Molecular recognition of an ArnR1-like winged helix domain by a nanobody

This site asks a binder to satisfy polar and nonpolar groups that lie side by side. The target, an ArnR1-like winged helix-turn-helix domain-containing protein from Archaeoglobales, presents helices bearing serines and asparagines, along with strands, hydrophobic side chains and exposed arginines. Covering nonpolar surface is generally favorable, but a polar group stripped of water needs a new partner.

Target sequence: MPRKKEGLFDYLDEANVWILKNLKNKKLIYTELMKNSLVSSGAFSTRINQLINLRLVKVEYDQEKRRPFYSLTDTGKRILELLEEIERVHRKVGLGEYRELKEMEKDLKDIM

The binder is a 126-residue nanobody that approaches with its CDR1 and CDR3 loops.

Starting binder sequence: QVQLVESGGGLVQAGGSLRLSCAVSGRTFDIFAMGWFRQAPGKEREFVAGIRWSDGRTYVADSAKGRFTISRDNAKNSVYLQMDSLKPEDTALYYCAAIHVDQEEYLRQPGMYEYWGQGTQVTVSS

Predicted complex (target, then binder):
């Protein structure tokens, strides 16, 4: 049976991580962030609200630009750094090791 | 684009009632909440009431609690503000507004709303 989504990793799919990456070291208005996303506008709104509920993204009114901007929280910045480190570790694996990683993943699913 | 058009304002005597309407059109599927705000001359725009799209939960400013009710009609793509027991202090230009996020801390802040109507005047005489 499918498990209920309850934790952080249930929400760290490719599209949500891409949203976090687009906010690295910057802030964006809603439409800019949506245009750079991998998903439709309806799905984007759901996803940005998920990331805000997880306290990885925040919204702040910019007094100079007179509109709300989206940015990473301190937690969001730290999570993204860790995710990028995970990606760097994996990138060092050669093509042959990639095949072995898939076999290890299969073996883990069989034990579980 | 989201377009908002308010109606239902007017002149009413103290103790009376008015129902404001907000017709919502355009691309609305990424709007997650809507609110009513008001602005009296010389004052800042203030939150009156808000409604979340996902669960229909409503929020009402303390000054309006027990007197004003926000509701929606999805079939008519409309949001309403029922105002009862009106006071002269309620005299203001009333705006409806729409926002992309639905967390309560944002719903009460006018700067967080991206789409605004032009307003409808409510005048309460003594």
């Amino acid at each position: 049976m499918p498990r209920k989504k309850e934790g952080l990793f249930d929400y760290l799919d490719e599209a949500n991580v891409w949203i976090l990456k687009n906010l690295k070291n910057k802030k964006l208005i809603y439409t800019e962030l949506m245009k750079n996303s991998l998903v439709s506008s309806g799905a984007f709104s759901t996803r940005i609200n998920q990331l805000i509920n997880l306290r990885l993204v925040k919204v702040e009114y910019d007094q100079e630009k007179r509109r709300p901007f989206y940015s990473l929280t301190d937690t969001g910045k730290r999570i993204l750094e860790l995710l990028e480190e995970i990606e760097r570790v994996h990138r060092k694996v050669g093509l042959g090791e990639y095949r072995e990683l898939k076999e290890m993943e299969k073996d883990l699913k069989d034990i579980m | 684009q989201v377009q908002l058009v308010e109606s239902g304002g007017g002149l009413v005597q103290a103790g009376g009632s008015l129902r404001l309407s907000c017709a919502v059109s355009g691309r609305t599927f990424d709007i997650f909440a809507m609110g009513w705000f008001r602005q009296a001359p010389g004052k800042e725009r203030e939150f009156v009431a808000g409604i979340r799209w996902s669960d229909g939960r409503t929020y009402v400013a303390d000054s309006a609690k027990g007197r004003f009710t926000i509701s929606r009609d999805n079939a008519k793509n409309s949001v309403y503000l029922q105002m009862d027991s009106l006071k002269p202090e309620d005299t203001a230009l009333y705006y409806c507004a729409a926002i992309h996020v639905d967390q309560e801390e944002y719903l009460r802040q006018p700067g967080m709303y991206e789409y605004w109507g032009q307003g409808t005047q409510v005048t309460v005489s003594s």

All structures and binding effects described here are computed, not measured. Numbering runs sequentially along each chain and follows no antibody scheme. Each candidate carries changes to the binder and is compared with the parent sequence, the best design up to that point.

1. The first candidate combines D30E in CDR1 with G111H in CDR3. The backbone of Asp30 hydrogen-bonds to target Ser45, while Gly111 only grazes target Tyr61 and Pro68. From what the model says, the pair likely has little effect on binding. Glu30 loses the hydrogen bond and His111 rests against target Tyr61. A small loss may offset a small gain, or neither may matter. The parent stays.

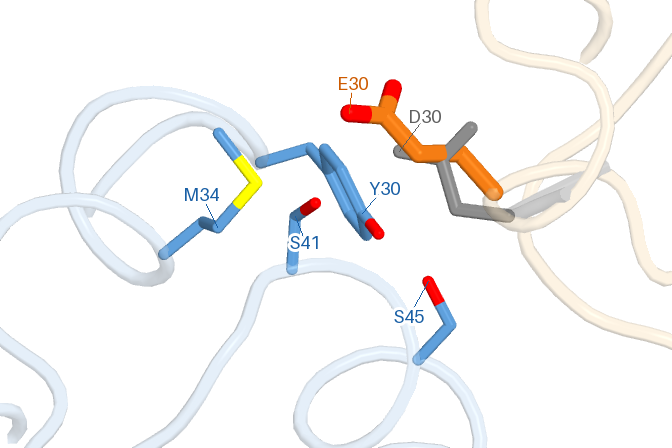
D30E beside target Tyr30, Met34, Ser41 and Ser45, with the old side chain gray, the new one orange and target residues blue. Only one of the repeated predictions is pictured each time, with dashes for its possible hydrogen bonds; the description keeps to bonds found in a majority of the models.

2. Q103T and E114M both alter CDR3. Gln103 hydrogen-bonds to target Asn49 and Asn53 and touches Ile52; Glu114 forms a salt bridge with target Arg67 and lies against Pro68. If the binder undergoes both changes, the complex is predicted to form far less readily. No reliable binding geometry emerges, and the parent stays. Threonine has less reach than glutamine and methionine has no charge, so either could be responsible.

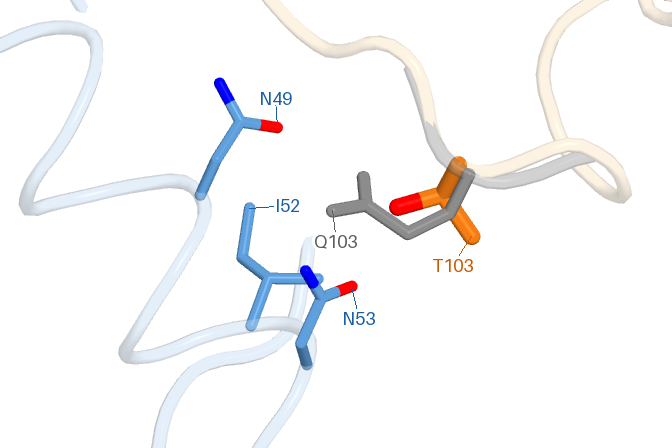
Q103T with target Asn49, Ile52 and Asn53.

3. D30G and E114I replace two acids: Asp30, whose backbone bonds to target Ser45, and Glu114, the partner of target Arg67. The variant is expected to bind much less tightly than the parent, which is retained. Gly30 keeps the backbone bond, and Ile114 touches target Pro68 but cannot form the salt bridge. The binder shifts, parting Phe29 from target Gly42 and Glu105 from target Arg55. Both candidates lacking Glu114 fare badly, which suggests that its charge matters, although neither isolates it.

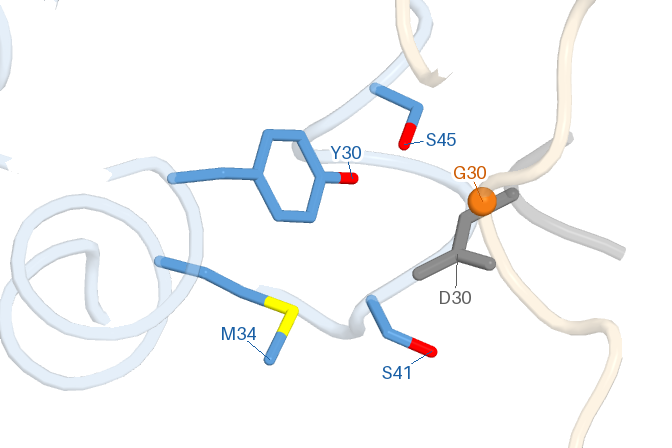
D30G with target Tyr30, Met34, Ser41 and Ser45.

4. F29E puts an acid in place of the CDR1 ring that lies over target Ser41 and Gly42. The variant binds about as well in the prediction. Glu29 still covers target Gly42 and now hydrogen-bonds to Ser41. This small, polar patch apparently accepts either kind of contact. The parent stays.

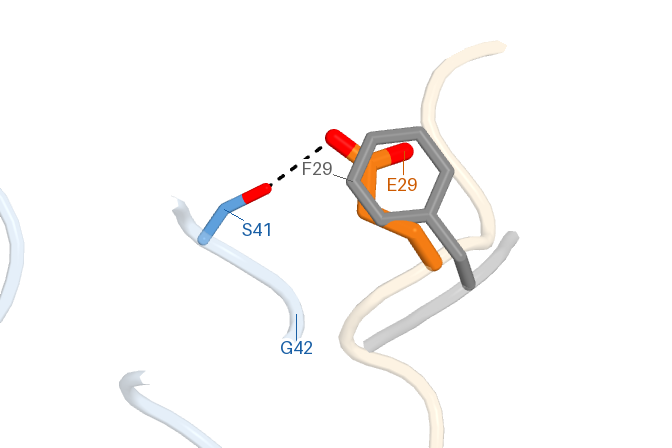
F29E with target Ser41 and Gly42.

5. Q103L replaces the amide that bonds to target Asn49 and Asn53, beside Ile52, with a hydrocarbon. With this change applied, predicted binding is greatly reduced. Leu103 contacts target Ile52 and Arg55, but both hydrogen bonds disappear, and binder Val101 loses touch with target Asn49. In this parent, the nonpolar contact seems too little to repay the loss of partners for the asparagines. The change is set aside.

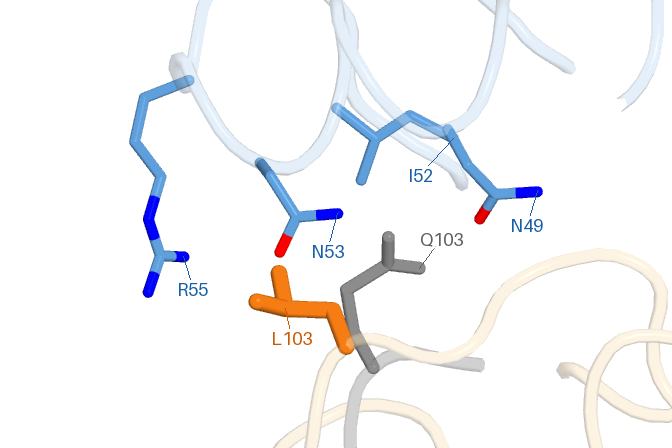
Q103L with target Asn49, Ile52, Asn53 and Arg55.

6. H100Y and M112Y bring two tyrosines into CDR3. His100 leans on target Tyr30 and bonds through its backbone to Asn49; Met112 lies along target Val59, Glu60 and Tyr61. The computed effect on binding is a large reduction, so the parent stays. Tyr100 preserves the histidine's contacts, and Tyr112 adds contact with target Pro68 and a hydrogen bond to the Tyr61 backbone, while Glu105 loses its salt bridge to target Arg55. The added bulk may strain the loop, but the contacts offer no clear explanation.

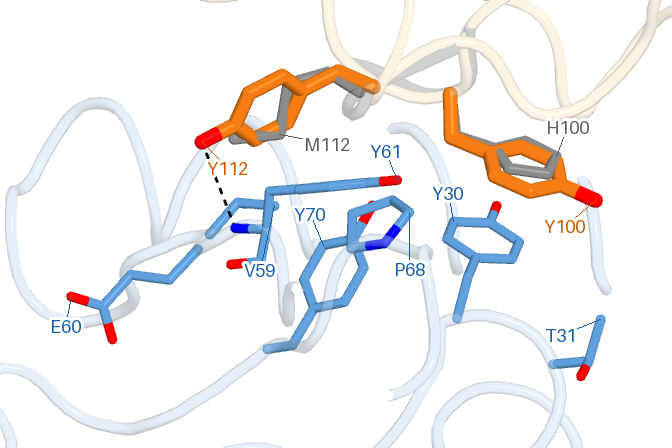
M112Y and H100Y with target Tyr30, Thr31, Val59, Glu60, Tyr61, Pro68 and Tyr70.

7. F32Q changes the CDR1 ring that sits against target Ser45, Thr46 and Asn49. According to the model, it likely enhances binding. Gln32 hydrogen-bonds to target Ser45, and the gain comes despite loss of the salt bridge between Glu105 and target Arg55. A flexible amide plausibly suits this polar helix face better than an aromatic ring does. This candidate becomes the parent sequence.

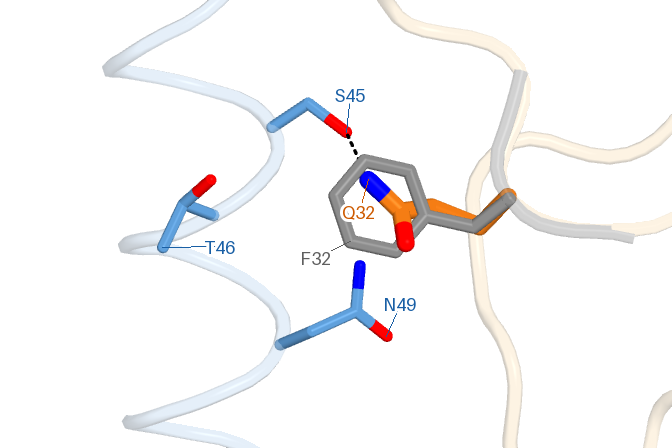
F32Q with target Ser45, Thr46 and Asn49.

8. D30Y enlarges binder Asp30, which in the new parent touches and hydrogen-bonds to target Tyr30 while its backbone bonds to Ser45. With this change, the modelled complex forms less readily. The new tyrosine only brushes the target, and Gln32 still touches target Ser45 but no longer bonds to it. The ring probably fits poorly among these short polar links. Asp30 is kept.

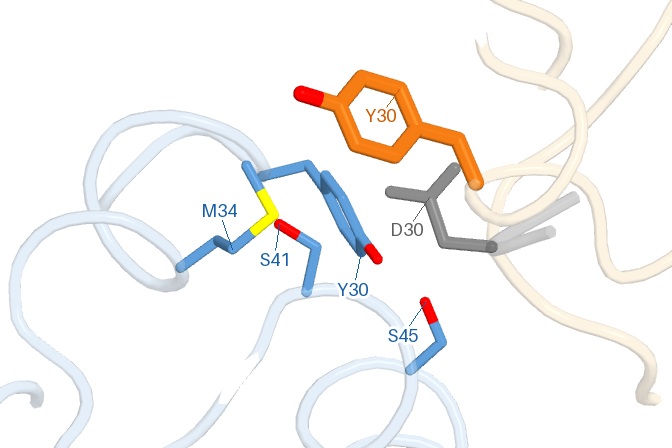
Binder change D30Y with target Tyr30, Met34, Ser41 and Ser45.

9. G111V adds a branched side chain where Gly111 has only glancing contact with target Tyr61 and Pro68. The variant is expected to bind about as well as the parent. Val111 meets target Tyr61, as histidine does in the first candidate, again without evident benefit. This edge of the site seems to have room but little to offer. The parent stays.

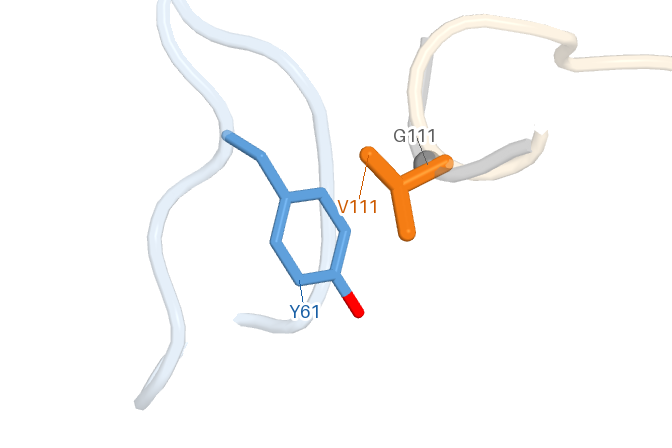
G111V with target Tyr61.

10. Q32Y replaces the glutamine bonded to target Ser45 with a hydroxyl-bearing ring. The variant is predicted to bind worse. Tyr32 lies against target Ser45 and Asn49 and hydrogen-bonds to both the side chain and backbone of Thr46, but the backbone of Asp30 loses its bond to target Ser45. Both aromatic residues tried here trail glutamine, suggesting that a slim polar group fits better even when a ring makes more contacts. Gln32 is kept.

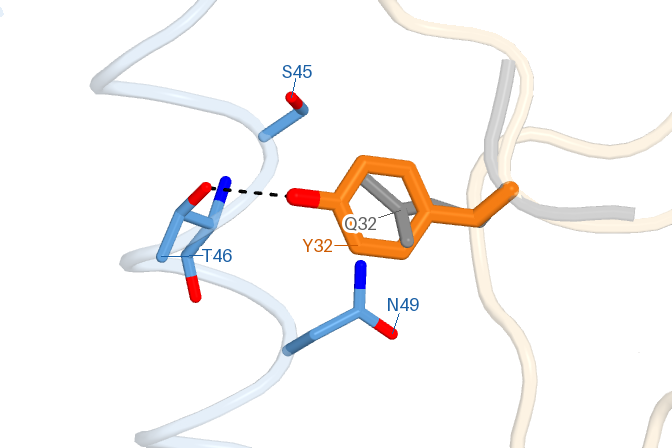
Q32Y with target Ser45, Thr46 and Asn49.

11. D102N and M112G come together in CDR3. Asp102 bonds through its backbone to target Asn49, and Met112 lies along target Val59, Glu60 and Tyr61. With both applied, modelled binding is enhanced. Asn102 keeps the backbone bond and also settles against target Asn49, while Gly112 nearly leaves the interface. Binder Val101 loses contact with target Asn49, and Asp30 loses its backbone bond to target Ser45. A neutral amide may be easier to bury than a carboxylate, or glycine may relax the loop; the two effects cannot be separated. Both changes enter the parent sequence.

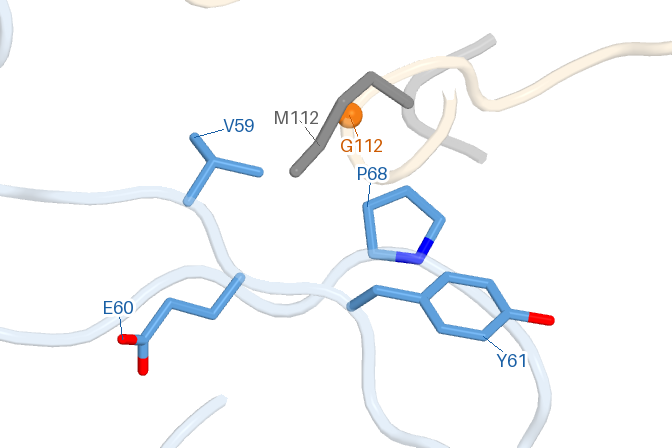
M112G with target Val59, Glu60, Tyr61 and Pro68.

12. R27K shortens the CDR1 arginine that hydrogen-bonds to target Ser41. It is paired with Y106V, at a CDR3 tyrosine that covers target Ile52 and Val59 and bonds to the Val59 backbone. The predicted effect is a severe reduction in binding. The model cannot place this variant with confidence, and the parent stays. Valine lacks both the reach and the hydroxyl of tyrosine, a plausible cause, though Lys27 may contribute.

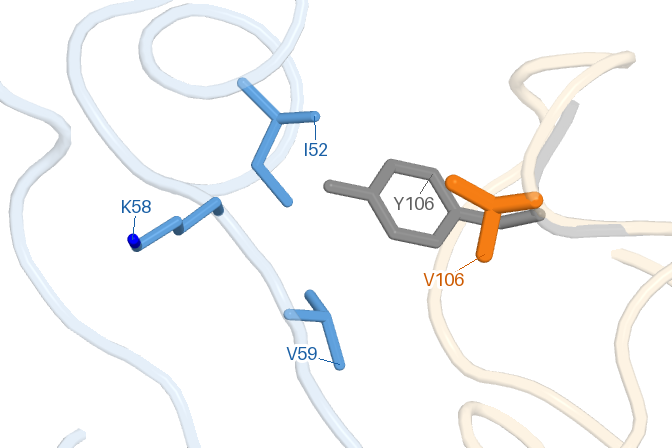
Y106V, laid onto the parent's pose, with target Ile52, Lys58 and Val59.

13. Q103L is tried in the current parent, where Gln103 touches target Ile52 and Asn53 and hydrogen-bonds to the latter. From what the model says, it likely enhances binding. Leu103 again contacts target Ile52 and Arg55, but now binder Asn102 takes over the bond to target Asn53. Gln103 also has no bond to target Asn49 to give up in this parent. These differences may explain the reversal from candidate 5: leucine can pay off once a neighbor meets the polar requirement. This candidate becomes the parent sequence.

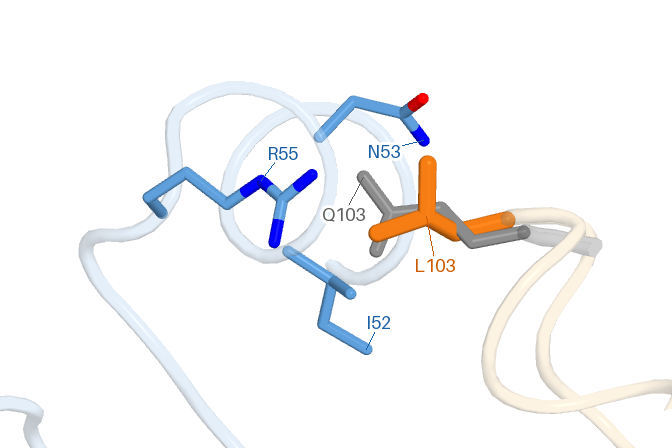
Q103L with target Ile52, Asn53 and Arg55.

14. Y106T substitutes a small hydroxyl-bearing residue for the tyrosine that spans target Ile52 and Val59 and bonds to the Val59 backbone. If the binder undergoes this change, the complex is expected to form far less readily. No dependable arrangement is found. Threonine is probably too short to cover the hydrophobic patch or reach the strand. Tyr106 is kept.

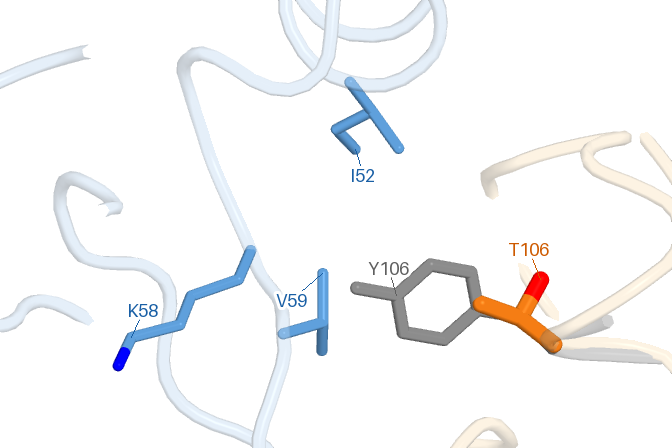
Y106T, laid onto the parent's pose, with target Ile52, Lys58 and Val59.

15. G111S and Y113W alter two peripheral CDR3 residues. Gly111 skims target Glu60, Tyr61 and Pro68, and Tyr113 skims the same proline. The variant is predicted to bind much less tightly than the parent, which is retained. Its placement is uncertain, and such faint original contacts do not explain the loss. Since earlier parents tolerate larger residues at position 111, tryptophan may be disturbing the loop, though the neighboring Gly112 is also new since those tests.

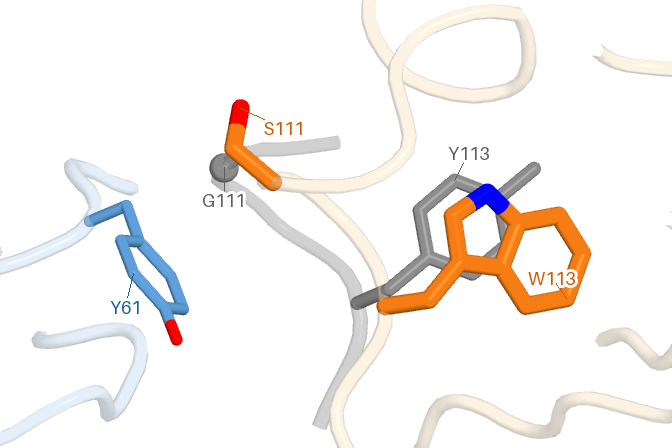
G111S and Y113W, with target Tyr61.

16. Y106F keeps the ring that covers target Ile52 and Val59 and removes the hydroxyl directed at the Val59 backbone. The variant binds far worse in the prediction, with no well-defined complex. Because only an oxygen is removed, the hydrogen bond to the strand appears essential. Together with the threonine result, this suggests that the ring must hold a hydroxyl at the proper distance. The parent stays.

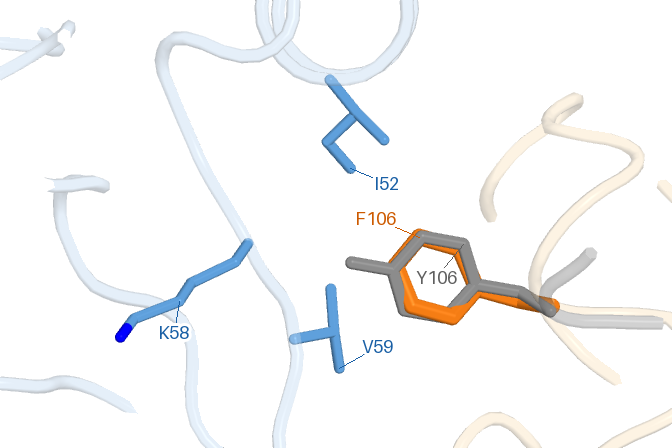
Y106F, laid onto the parent's pose, with target Ile52, Lys58 and Val59.

17. R27V is combined with V101S. Arg27 now only grazes target Ser41, whereas Val101 in CDR3 nestles against target Ile52 and Tyr70. With both applied, computed binding is sharply reduced. The model finds no convincing fit, and the parent stays. Putting a small polar group against a hydrophobic patch is the likelier cause, although the pairing leaves this unproven.

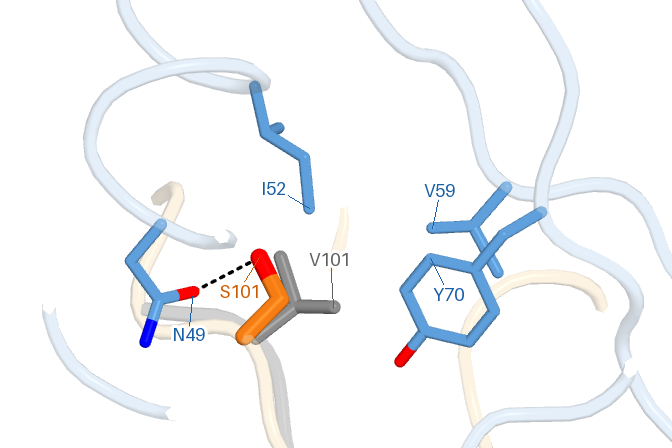
V101S with target Asn49, Ile52, Val59 and Tyr70.

18. R27P places proline where Arg27 makes its fleeting contact with target Ser41. The predicted effect on binding is roughly neutral, and the parent stays. Pro27 has no lasting contact with the target. The arginine thus seems dispensable in this parent, which further implicates V101S in the preceding candidate.

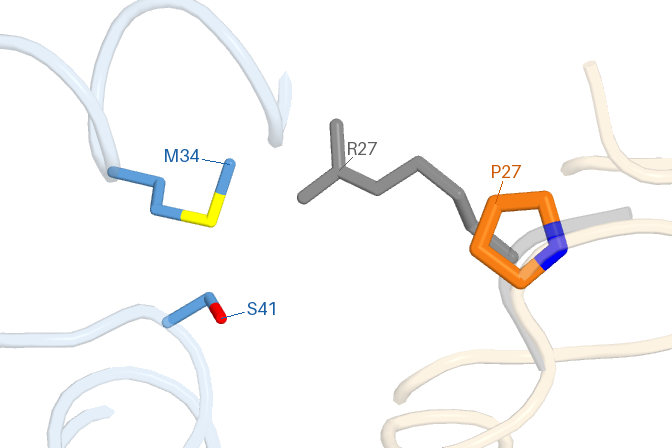
R27P with target Met34 and Ser41.

The best design overall is candidate 13, which carries F32Q, D102N, Q103L and M112G. It is predicted to bind far better than the starting nanobody, with a confidently modelled interface that again includes the salt bridge from Glu105 to target Arg55.

Final binder sequence: QVQLVESGGGLVQAGGSLRLSCAVSGRTFDIQAMGWFRQAPGKEREFVAGIRWSDGRTYVADSAKGRFTISRDNAKNSVYLQMDSLKPEDTALYYCAAIHVNLEEYLRQPGGYEYWGQGTQVTVSS

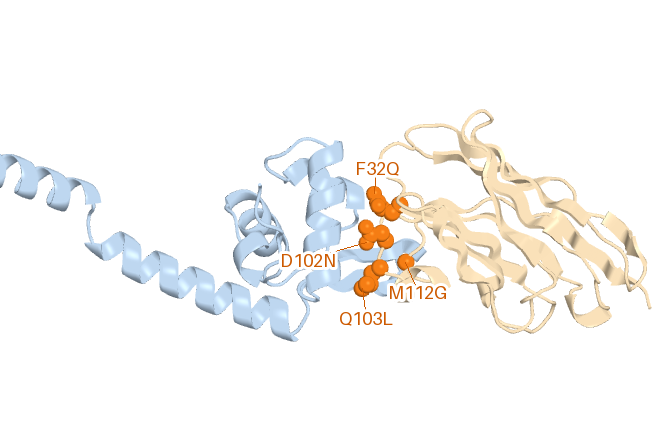
The final complex, with the target pale blue, the binder pale orange and side chains that differ from the start as orange spheres.

For this target, the predictions favor a hydrophobic CDR3 center held by well-placed polar groups. The clearest requirement is tyrosine at binder position 106, covering target Ile52 and Val59 and bonding to the strand backbone. Nonpolar Val101 and Leu103 surround target Ile52, with leucine favored only in the parent where Asn102 can supply the bond to target Asn53. The backbones of binder residues 100 and 102 hold target Asn49, and His100 rests on target Tyr30. At the rim, Glu114 pairs with target Arg67; the link from Glu105 to target Arg55 appears less critical.

In CDR1, the predictions favor modest polar side chains: Gln32 for target Ser45 and Asp30 for target Tyr30. Binder positions 27, 29 and 111 tolerate some variation, and position 112 needs no side chain in the final design. They argue against aromatic rings at position 32, tyrosine at 30 and any of the tested replacements for Tyr106. On the weaker evidence of paired changes, they also discourage a polar residue at 101, loss of the charge at 114, and added bulk at 100, 112 or 113.